# Nanobody substitutions against an HPt domain-containing protein

Target, an HPt domain-containing protein: MINFEVLNTYMDNDVDIIFAVFSTYMEDYEDGLERINQLNQDQNWPELFLLSHSLKGILSSFGEESAVSALNNIEEHTRDNIAPDSGDLAIVNKELVTINQQITDYLSNMD

Starting nanobody, numbered sequentially along the chain: EVQLVESGGGVVQPGGSLRLSCVASRIDFEYAPFAWYRQTPGNQRDWLATIIGESFTAYADSVKGRFTVSRDNAKNTVYLQMNSLRPEDTALYYCRDLTNGYWGQGTLVTVSS

Structure prediction before any mutation:
């Protein structure tokens, strides 16, 4: 779940920066959950590594901890061409839904 | 202690291009988010662009499509590629490390015919 206290620190307490960052995230990663699951099903470990690495970096800047920890584990396994643990996939699946909802709610409250 | 050094500023004609550089002295550079700002005399610093991780970027509307932020983690450097420059882009340009809020000293860009 996004930590808005950390997020505001990283985004200079500037709602224009947050809006631009969140809008870009929804453009590029709204479907991140579907992409992770498809890459895992396809056993495409190199691409799953790259996606997990990218999401981990971005969500860390949002102050997120749960999905970041699970993505780190997925990244470590897929770097070595090993399938992710089902527990880490379950955490990411749950948390990315929550994160997308938090971002959607934030953007909807910007008038 | 983090130090940020901007360079690449200069005088350029309207329609021209410049690439600014920001060298950051920090151990964990590749995870740190960075931003570019600019300031005209008598005004506050305006946010231009932010880069998070290797390639996640966001831009202010005023520069979207003209400016591109990027980074080279091997060189601890953040770049701002500025194309289609206009006289109103004349400003002192700053790099900022968003993790700690530190600013560089700035590099001057003058767009003049």
């Amino acid at each position: 779940m996004i930590n808005f206290e950390v997020l505001n620190t990283y985004m200079d307490n500037d709602v224009d920066i947050i809006f631009a960052v969140f809008s870009t995230y929804m453009e590029d990663y709204e479907d991140g959950l579907e992409r992770i699951n498809q890459l895992n099903q396809d056993q495409n470990w190199p691409e799953l590594f790259l996606l997990s690495h990218s999401l981990k970096g971005i969500l860390s800047s949002f102050g997120e901890e749960s999905a970041v920890s699970a993505l780190n584990n997925i990244e470590e396994h897929t770097r070595d061409n090993i399938a992710p643990d089902s527990g880490d996939l379950a955490i990411v699946n749950k948390e990315l839904v929550t994160i997308n909802q938090q971002i959607t709610d934030y953007l909807s409250n910007m008038d | 202690e983090v130090q940020l050094v901007e360079s690449g500023g200069g005088v350029v004609q309207p329609g021209g291009s410049l690439r600014l550089s920001c060298v950051a002295s920090r151990i964990d550079f590749e995870y740190a988010p960075f931003a570019w700002y600019r300031q005209t005399p008598g005004n506050q610093r305006d946010w231009l662009a932010t880069i998070i991780g290797e390639s996640f970027t966001a831009y202010a509307d005023s520069v979207k499509g003209r400016f591109t932020v990027s980074r080279d983690n091997a060189k601890n450097t953040v770049y701002l590629q500025m194309n289609s420059l206009r006289p109103e882009d004349t400003a002192l340009y700053y790099c900022r490390d968003l993790t700690n809020g530190y600013w560089g000293q700035g590099t001057l860009v003058t767009v003049s015919s």

All structures and effects on binding described here are computed, and none has been tested by experiment.

Round 1. As a result of Leu98→Ile, predicted affinity increases. In the nanobody's CDR3, Leu98 only grazes the target's Tyr10, whereas Ile98 packs against it, and the neighboring Thr99 now does too. Isoleucine branches closer to the backbone than leucine, which may present a better-fitting surface to the aromatic ring. Ile98 is carried forward.

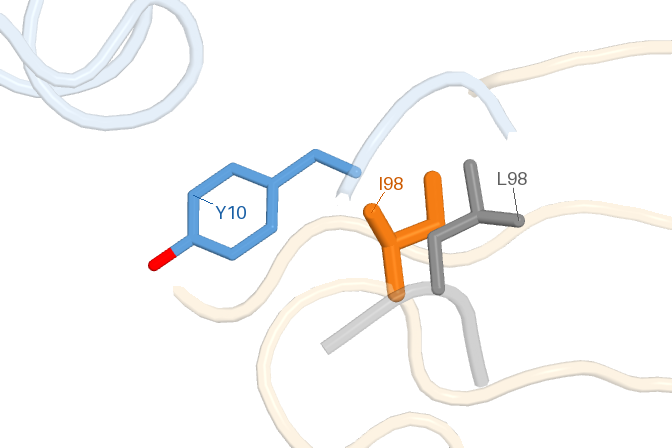
Leu98→Ile beside target Tyr10, with the old side chain in gray, the new one in orange and target residues in blue. Each close-up shows one of several predicted models, with close polar atoms joined by dashes; the description keeps to bonds found in a majority of the models.

Round 2. The Ile52→Phe variant, set against the best design so far, is predicted to be a weaker binder. Ile52, in CDR2, rests on the target's Ile58 and Ser61. Phenylalanine keeps Ser61 and reaches Met11 and Val21 but gives up Ile58, and the binder's Thr99 loses Tyr10. A rigid ring may fit this spot less well than an aliphatic chain. Ile52 stays.

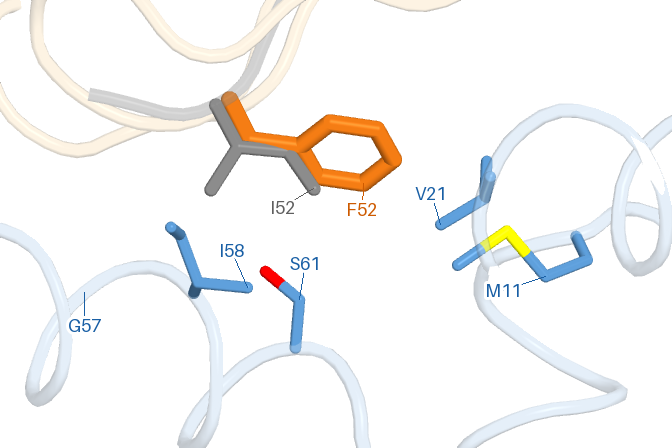
Ile52→Phe with target Met11, Val21, Ile58 and Ser61.

Round 3. The Phe56→Leu variant's predicted affinity for the target decreases. Phe56, also in CDR2, lies in a largely hydrophobic patch formed by the target's Val21, Thr24, Tyr25, Tyr29 and Ile58. Leucine loses Val21 and Tyr29, probably because it cannot span the patch as the ring does. The binder's Ile52 picks up Val21 and its Thr57 backbone hydrogen-bonds to target Thr24, but these gains apparently do not compensate.

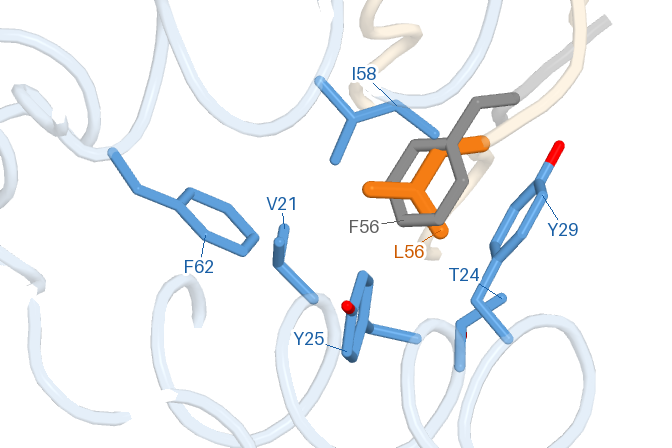
Phe56→Leu among target Val21, Thr24, Tyr25, Tyr29 and Ile58.

Round 4. Variant Thr99→Val, modeled against the target, shows a loss in affinity. Both side chains pack on the target's Tyr10 from CDR3, while elsewhere the binder's Ile52 loses target Ile58. Valine has roughly the shape of threonine without the hydroxyl, so that polar group may matter, though the local contacts do not show how. Thr99 is kept.

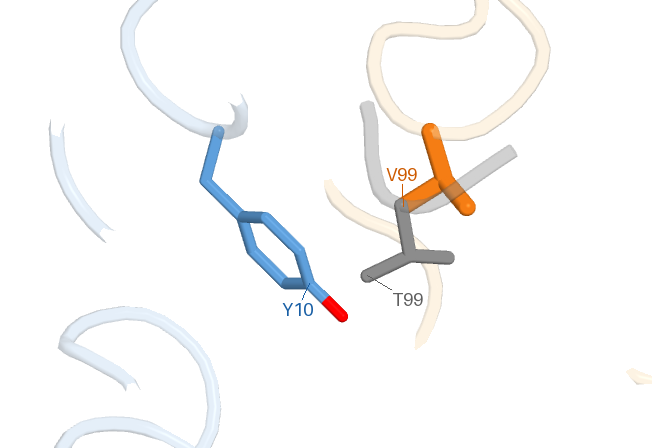
Thr99→Val next to target Tyr10.

Round 5. With Ile98→Arg, predicted affinity falls. Isoleucine packs on the target's Tyr10, but arginine only brushes Thr9 and Tyr10. A compact hydrophobic contact seems to have been traded for a long, flexible side chain whose charge finds no partner.

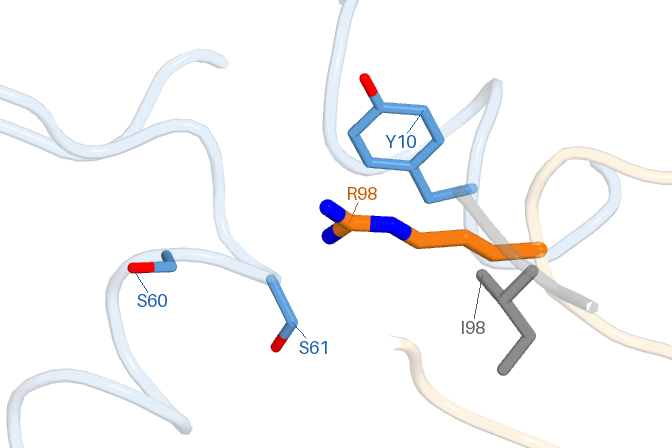
Ile98→Arg with target Tyr10, Ser60 and Ser61.

Round 6. The Phe56→Val variant is predicted to bind far more weakly than the best design so far. Valine holds on to the target's Thr24, Tyr29 and Ile58 but loses Val21 and Tyr25. The binder's Ile52 reaches Val21, and hydrogen bonds form from its Ser55 to target Tyr29 and from its Thr57 backbone to target Thr24. Even so, the drop is large, which suggests that nearby polar contacts cannot replace a well-filled hydrophobic patch.

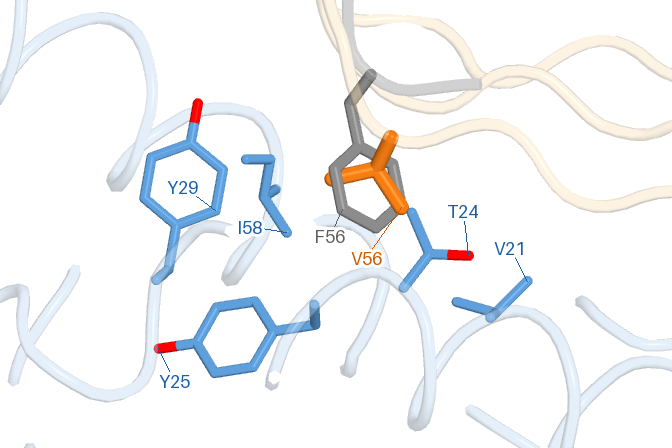
Phe56→Val among target Val21, Thr24, Tyr25, Tyr29 and Ile58.

Round 7. The Arg96→Gln variant's computed affinity is about maintained. Arg96, in CDR3, packs on the target's Asp12 and forms a salt bridge with it, while glutamine makes no lasting contact with the target. The ion pair therefore seems to add little, perhaps because its attraction is offset by the cost of pulling both charges away from water. With no gain from the substitution, Arg96 stays.

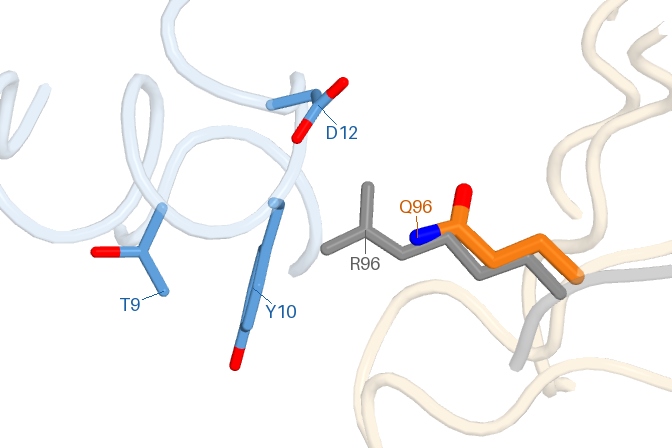
Arg96→Gln with target Thr9, Tyr10 and Asp12.

Round 8. Variant Ile98→Phe gives a predicted loss in affinity. Phenylalanine still packs on the target's Tyr10 and extends to Asp12, but the binder's Thr99 loses its own hold on Tyr10. The larger ring may disturb the way the two CDR3 residues share that tyrosine, and a carboxylate offers it little in return.

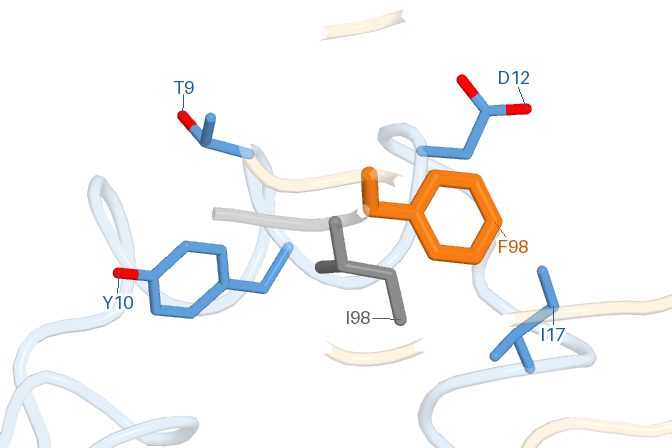
Ile98→Phe with target Thr9, Tyr10, Asp12 and Ile17.

Round 9. As a result of Ile52→Leu, modeled affinity rises. Leucine retains isoleucine's contacts with the target's Ile58 and Ser61 and adds Met11. Phenylalanine also reaches Met11 in round 2, but at the expense of Ile58, so leucine's advantage may lie in touching both. Leu52 joins Ile98 in the best design so far.

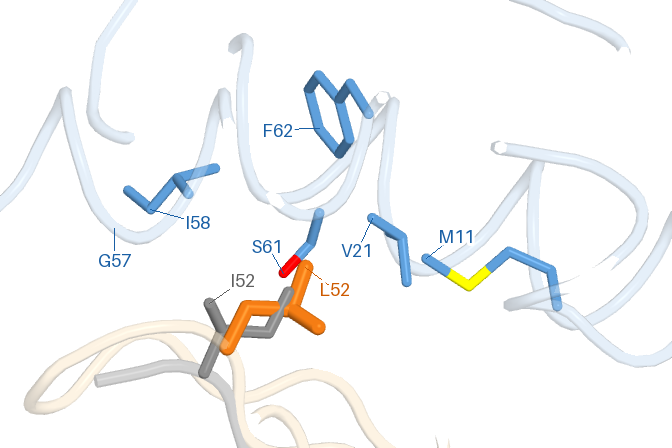
Ile52→Leu with target Met11, Val21, Ile58 and Ser61.

Round 10. The Pro33→Ile variant, compared with the best design so far, is expected to be a weaker binder. Pro33, in CDR1, only skims the target's Ser61, whereas isoleucine packs on Tyr10. The binder's Leu52 gains target Val21, and Arg96 and Ile98 gain packing on target Asp12, but its Tyr31 comes away from target His53. That loss, or the removal of proline's restraint on the loop, may outweigh the additions. Pro33 is retained.

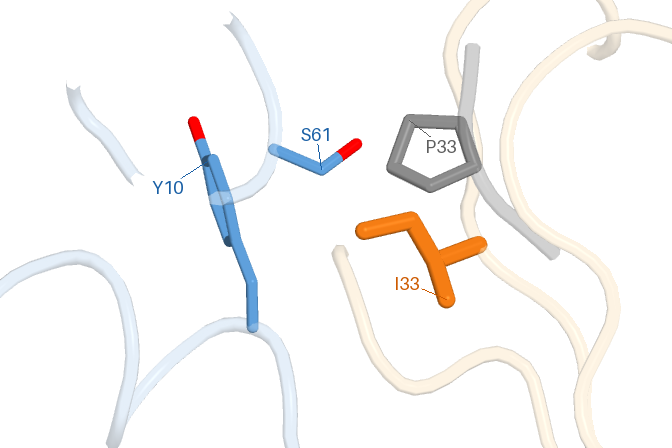
Pro33→Ile with target Tyr10 and Ser61.

Round 11. The Phe56→Tyr variant's predicted affinity decreases. Tyrosine keeps the target's Thr24 and Ile58 and hydrogen-bonds to the backbone of Tyr25, but no longer packs on Val21, Tyr25 or Tyr29. Elsewhere the binder's Pro33, Tyr37 and Trp47 gain contacts with target Tyr10, Asp14 and Asp16 respectively, while its Tyr31 loses target His53. Accommodating the hydroxyl probably draws the ring out of its preferred seat.

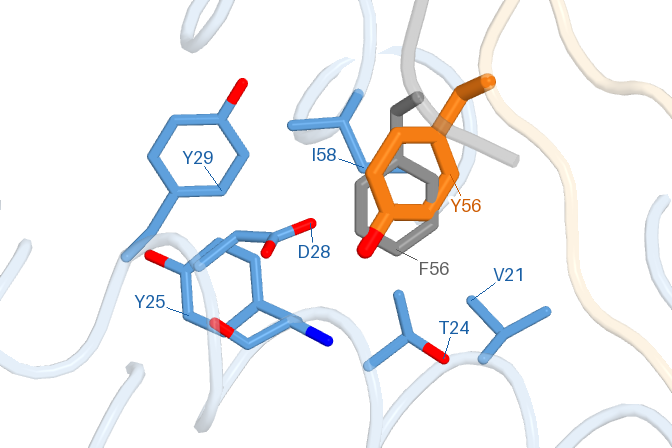
Phe56→Tyr among target Val21, Thr24, Tyr25, Tyr29 and Ile58.

Round 12. Variant Thr50→Phe, modeled against the target, shows a large loss in affinity. Thr50, in CDR2, makes only glancing contact with the target's Ile17. Phenylalanine packs on Met11 and Val21, while the binder's Leu52 loses Met11. The ring may be taking over a contact that Leu52 already supplies, but this exchange hardly explains the size of the drop. Thr50 stays.

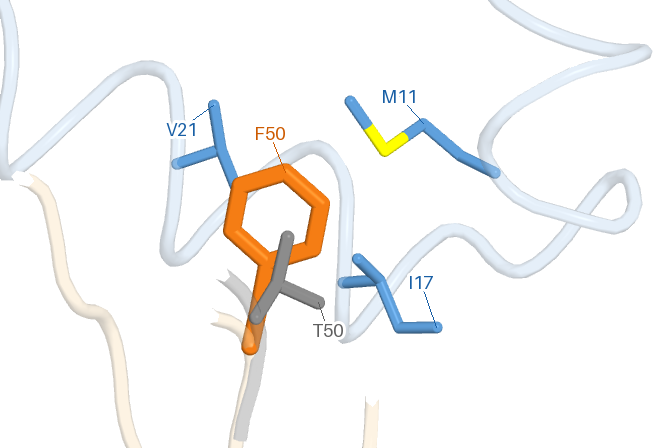
Thr50→Phe with target Met11, Ile17 and Val21.

Round 13. With Gly53→Asp, predicted affinity drops sharply. Both residues sit in CDR2 at the fringe of the target's Gly57, so the contacts do not account for the result. Glycine may allow a backbone conformation that the loop needs, or aspartate may bring an unpaired charge too near the target surface.

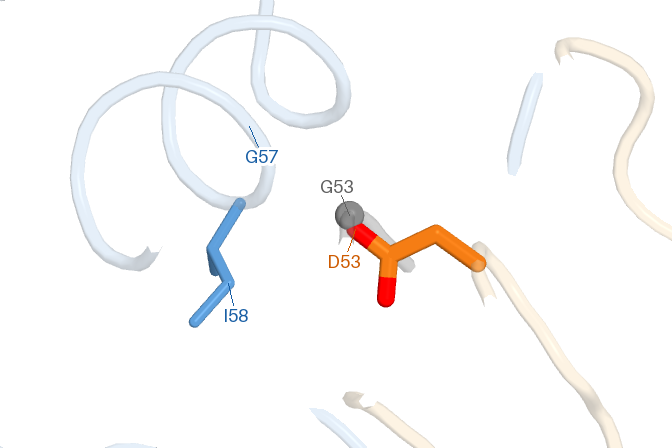
Gly53→Asp near target Gly57 and Ile58.

Round 14. The Thr99→Val variant, now set against the design carrying Leu52, is again a weaker binder in the model. Valine packs on the target's Tyr10 just as threonine does, and this time no contact is lost elsewhere. The repeat supports a preference for threonine without revealing its cause.

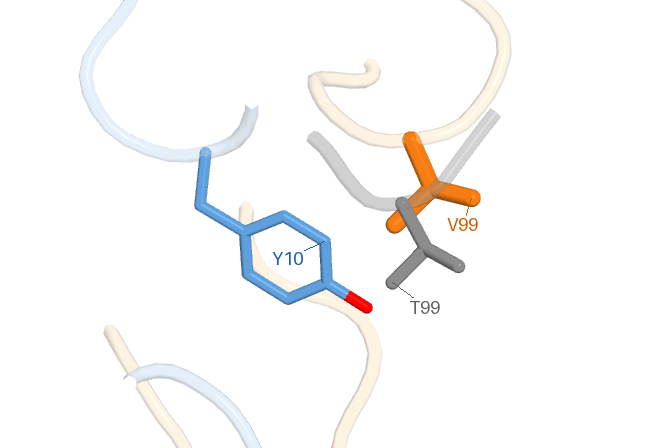
Thr99→Val next to target Tyr10, in the design carrying Leu52.

Round 15. The Ile98→Arg variant's computed affinity also decreases in the Leu52 background. Here arginine goes beyond isoleucine's packing on the target's Tyr10, adding Met11, Ile17 and a hydrogen bond to the Tyr10 backbone. The binder's Pro33 and Leu52 also gain target Tyr10 and Val21 respectively. Since arginine fares worse whether loosely placed, as in round 5, or closely engaged, its charge and flexibility probably suit this hydrophobic surface poorly.

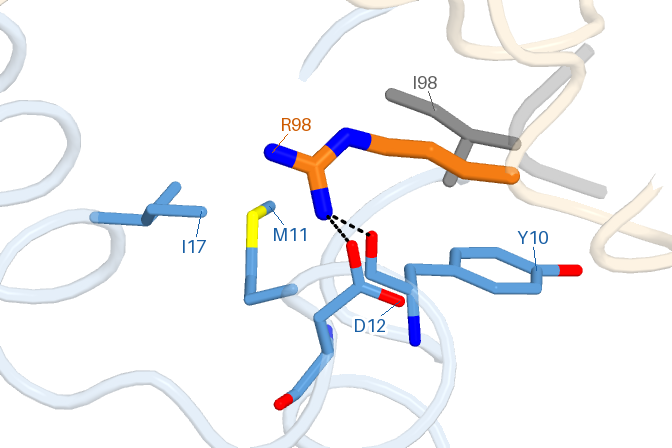
Ile98→Arg with target Tyr10, Met11, Asp12 and Ile17.

Round 16. Variant Thr50→Trp brings a predicted gain in affinity. Where threonine just reaches the target's Ile17, tryptophan packs on Met11, Ile17 and Val21 and hydrogen-bonds to the backbone of Tyr10. The nanobody shifts on the target, so that its Pro33, Trp47 and Arg96 gain packing on target Tyr10, Asp16 and Asp12 respectively. Its Tyr31 loses target His53, and its Leu52 loses target Met11 and Ser61.

Given the result with phenylalanine in round 12, an aromatic ring alone is not enough. The indole's wider reach and its NH donor may make the difference, although their effect cannot be separated from the shift in pose. Trp50 is carried forward.

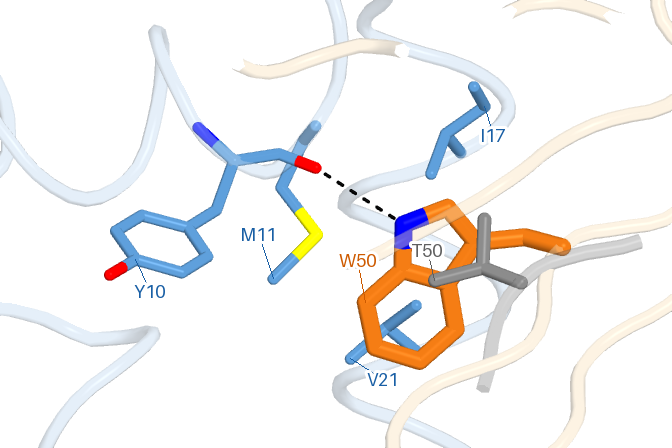
Thr50→Trp with target Tyr10, Met11, Ile17 and Val21.

The best design overall carries Thr50→Trp/Ile52→Leu/Leu98→Ile. It is predicted to bind far better than the starting nanobody, and its interface is modeled with confidence.

Final sequence: EVQLVESGGGVVQPGGSLRLSCVASRIDFEYAPFAWYRQTPGNQRDWLAWILGESFTAYADSVKGRFTVSRDNAKNTVYLQMNSLRPEDTALYYCRDITNGYWGQGTLVTVSS

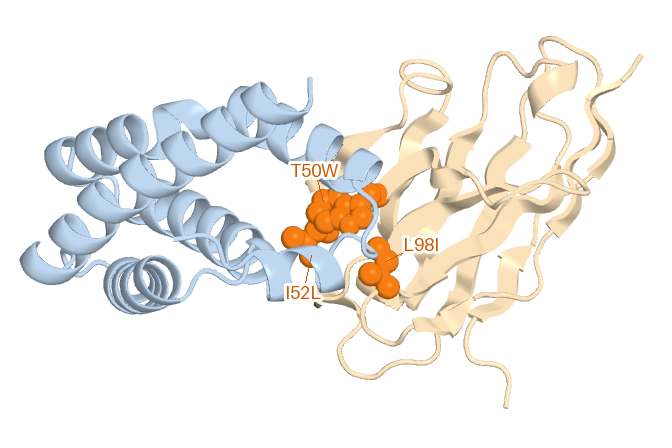
The whole final complex, with the target in pale blue, the binder in pale orange and the side chains that differ from the start as orange spheres.

For this target, the predictions favor close, well-shaped hydrophobic packing, led by two aromatic residues in CDR2. The binder's Phe56 covers target Val21, Thr24, Tyr25, Tyr29 and Ile58, and smaller side chains or an added hydroxyl do worse there. Trp50 covers target Met11, Ile17 and Val21 while hydrogen-bonding to the Tyr10 backbone. Around them, the binder's Trp47 packs on target Asp16, Ile17 and Ala20, its Ala58 packs on target Ala20 and Val21, and its Tyr37 hydrogen-bonds to target Asp12, though these three positions are not varied.

At the target's Tyr10, the models favor the compact binder group of Pro33, Ile98 and Thr99. Leucine is the preferred residue at binder position 52, a result obtained before Trp50 changes its contacts, and glycine is best left at 53. The salt bridge from Arg96 to target Asp12 appears dispensable. The predictions argue against phenylalanine at binder positions 50, 52 and 98, charge at 53 and 98, isoleucine at 33 and valine at 99. They also caution against choosing a side chain merely because it touches more of the target, since several that do so lower the predicted affinity.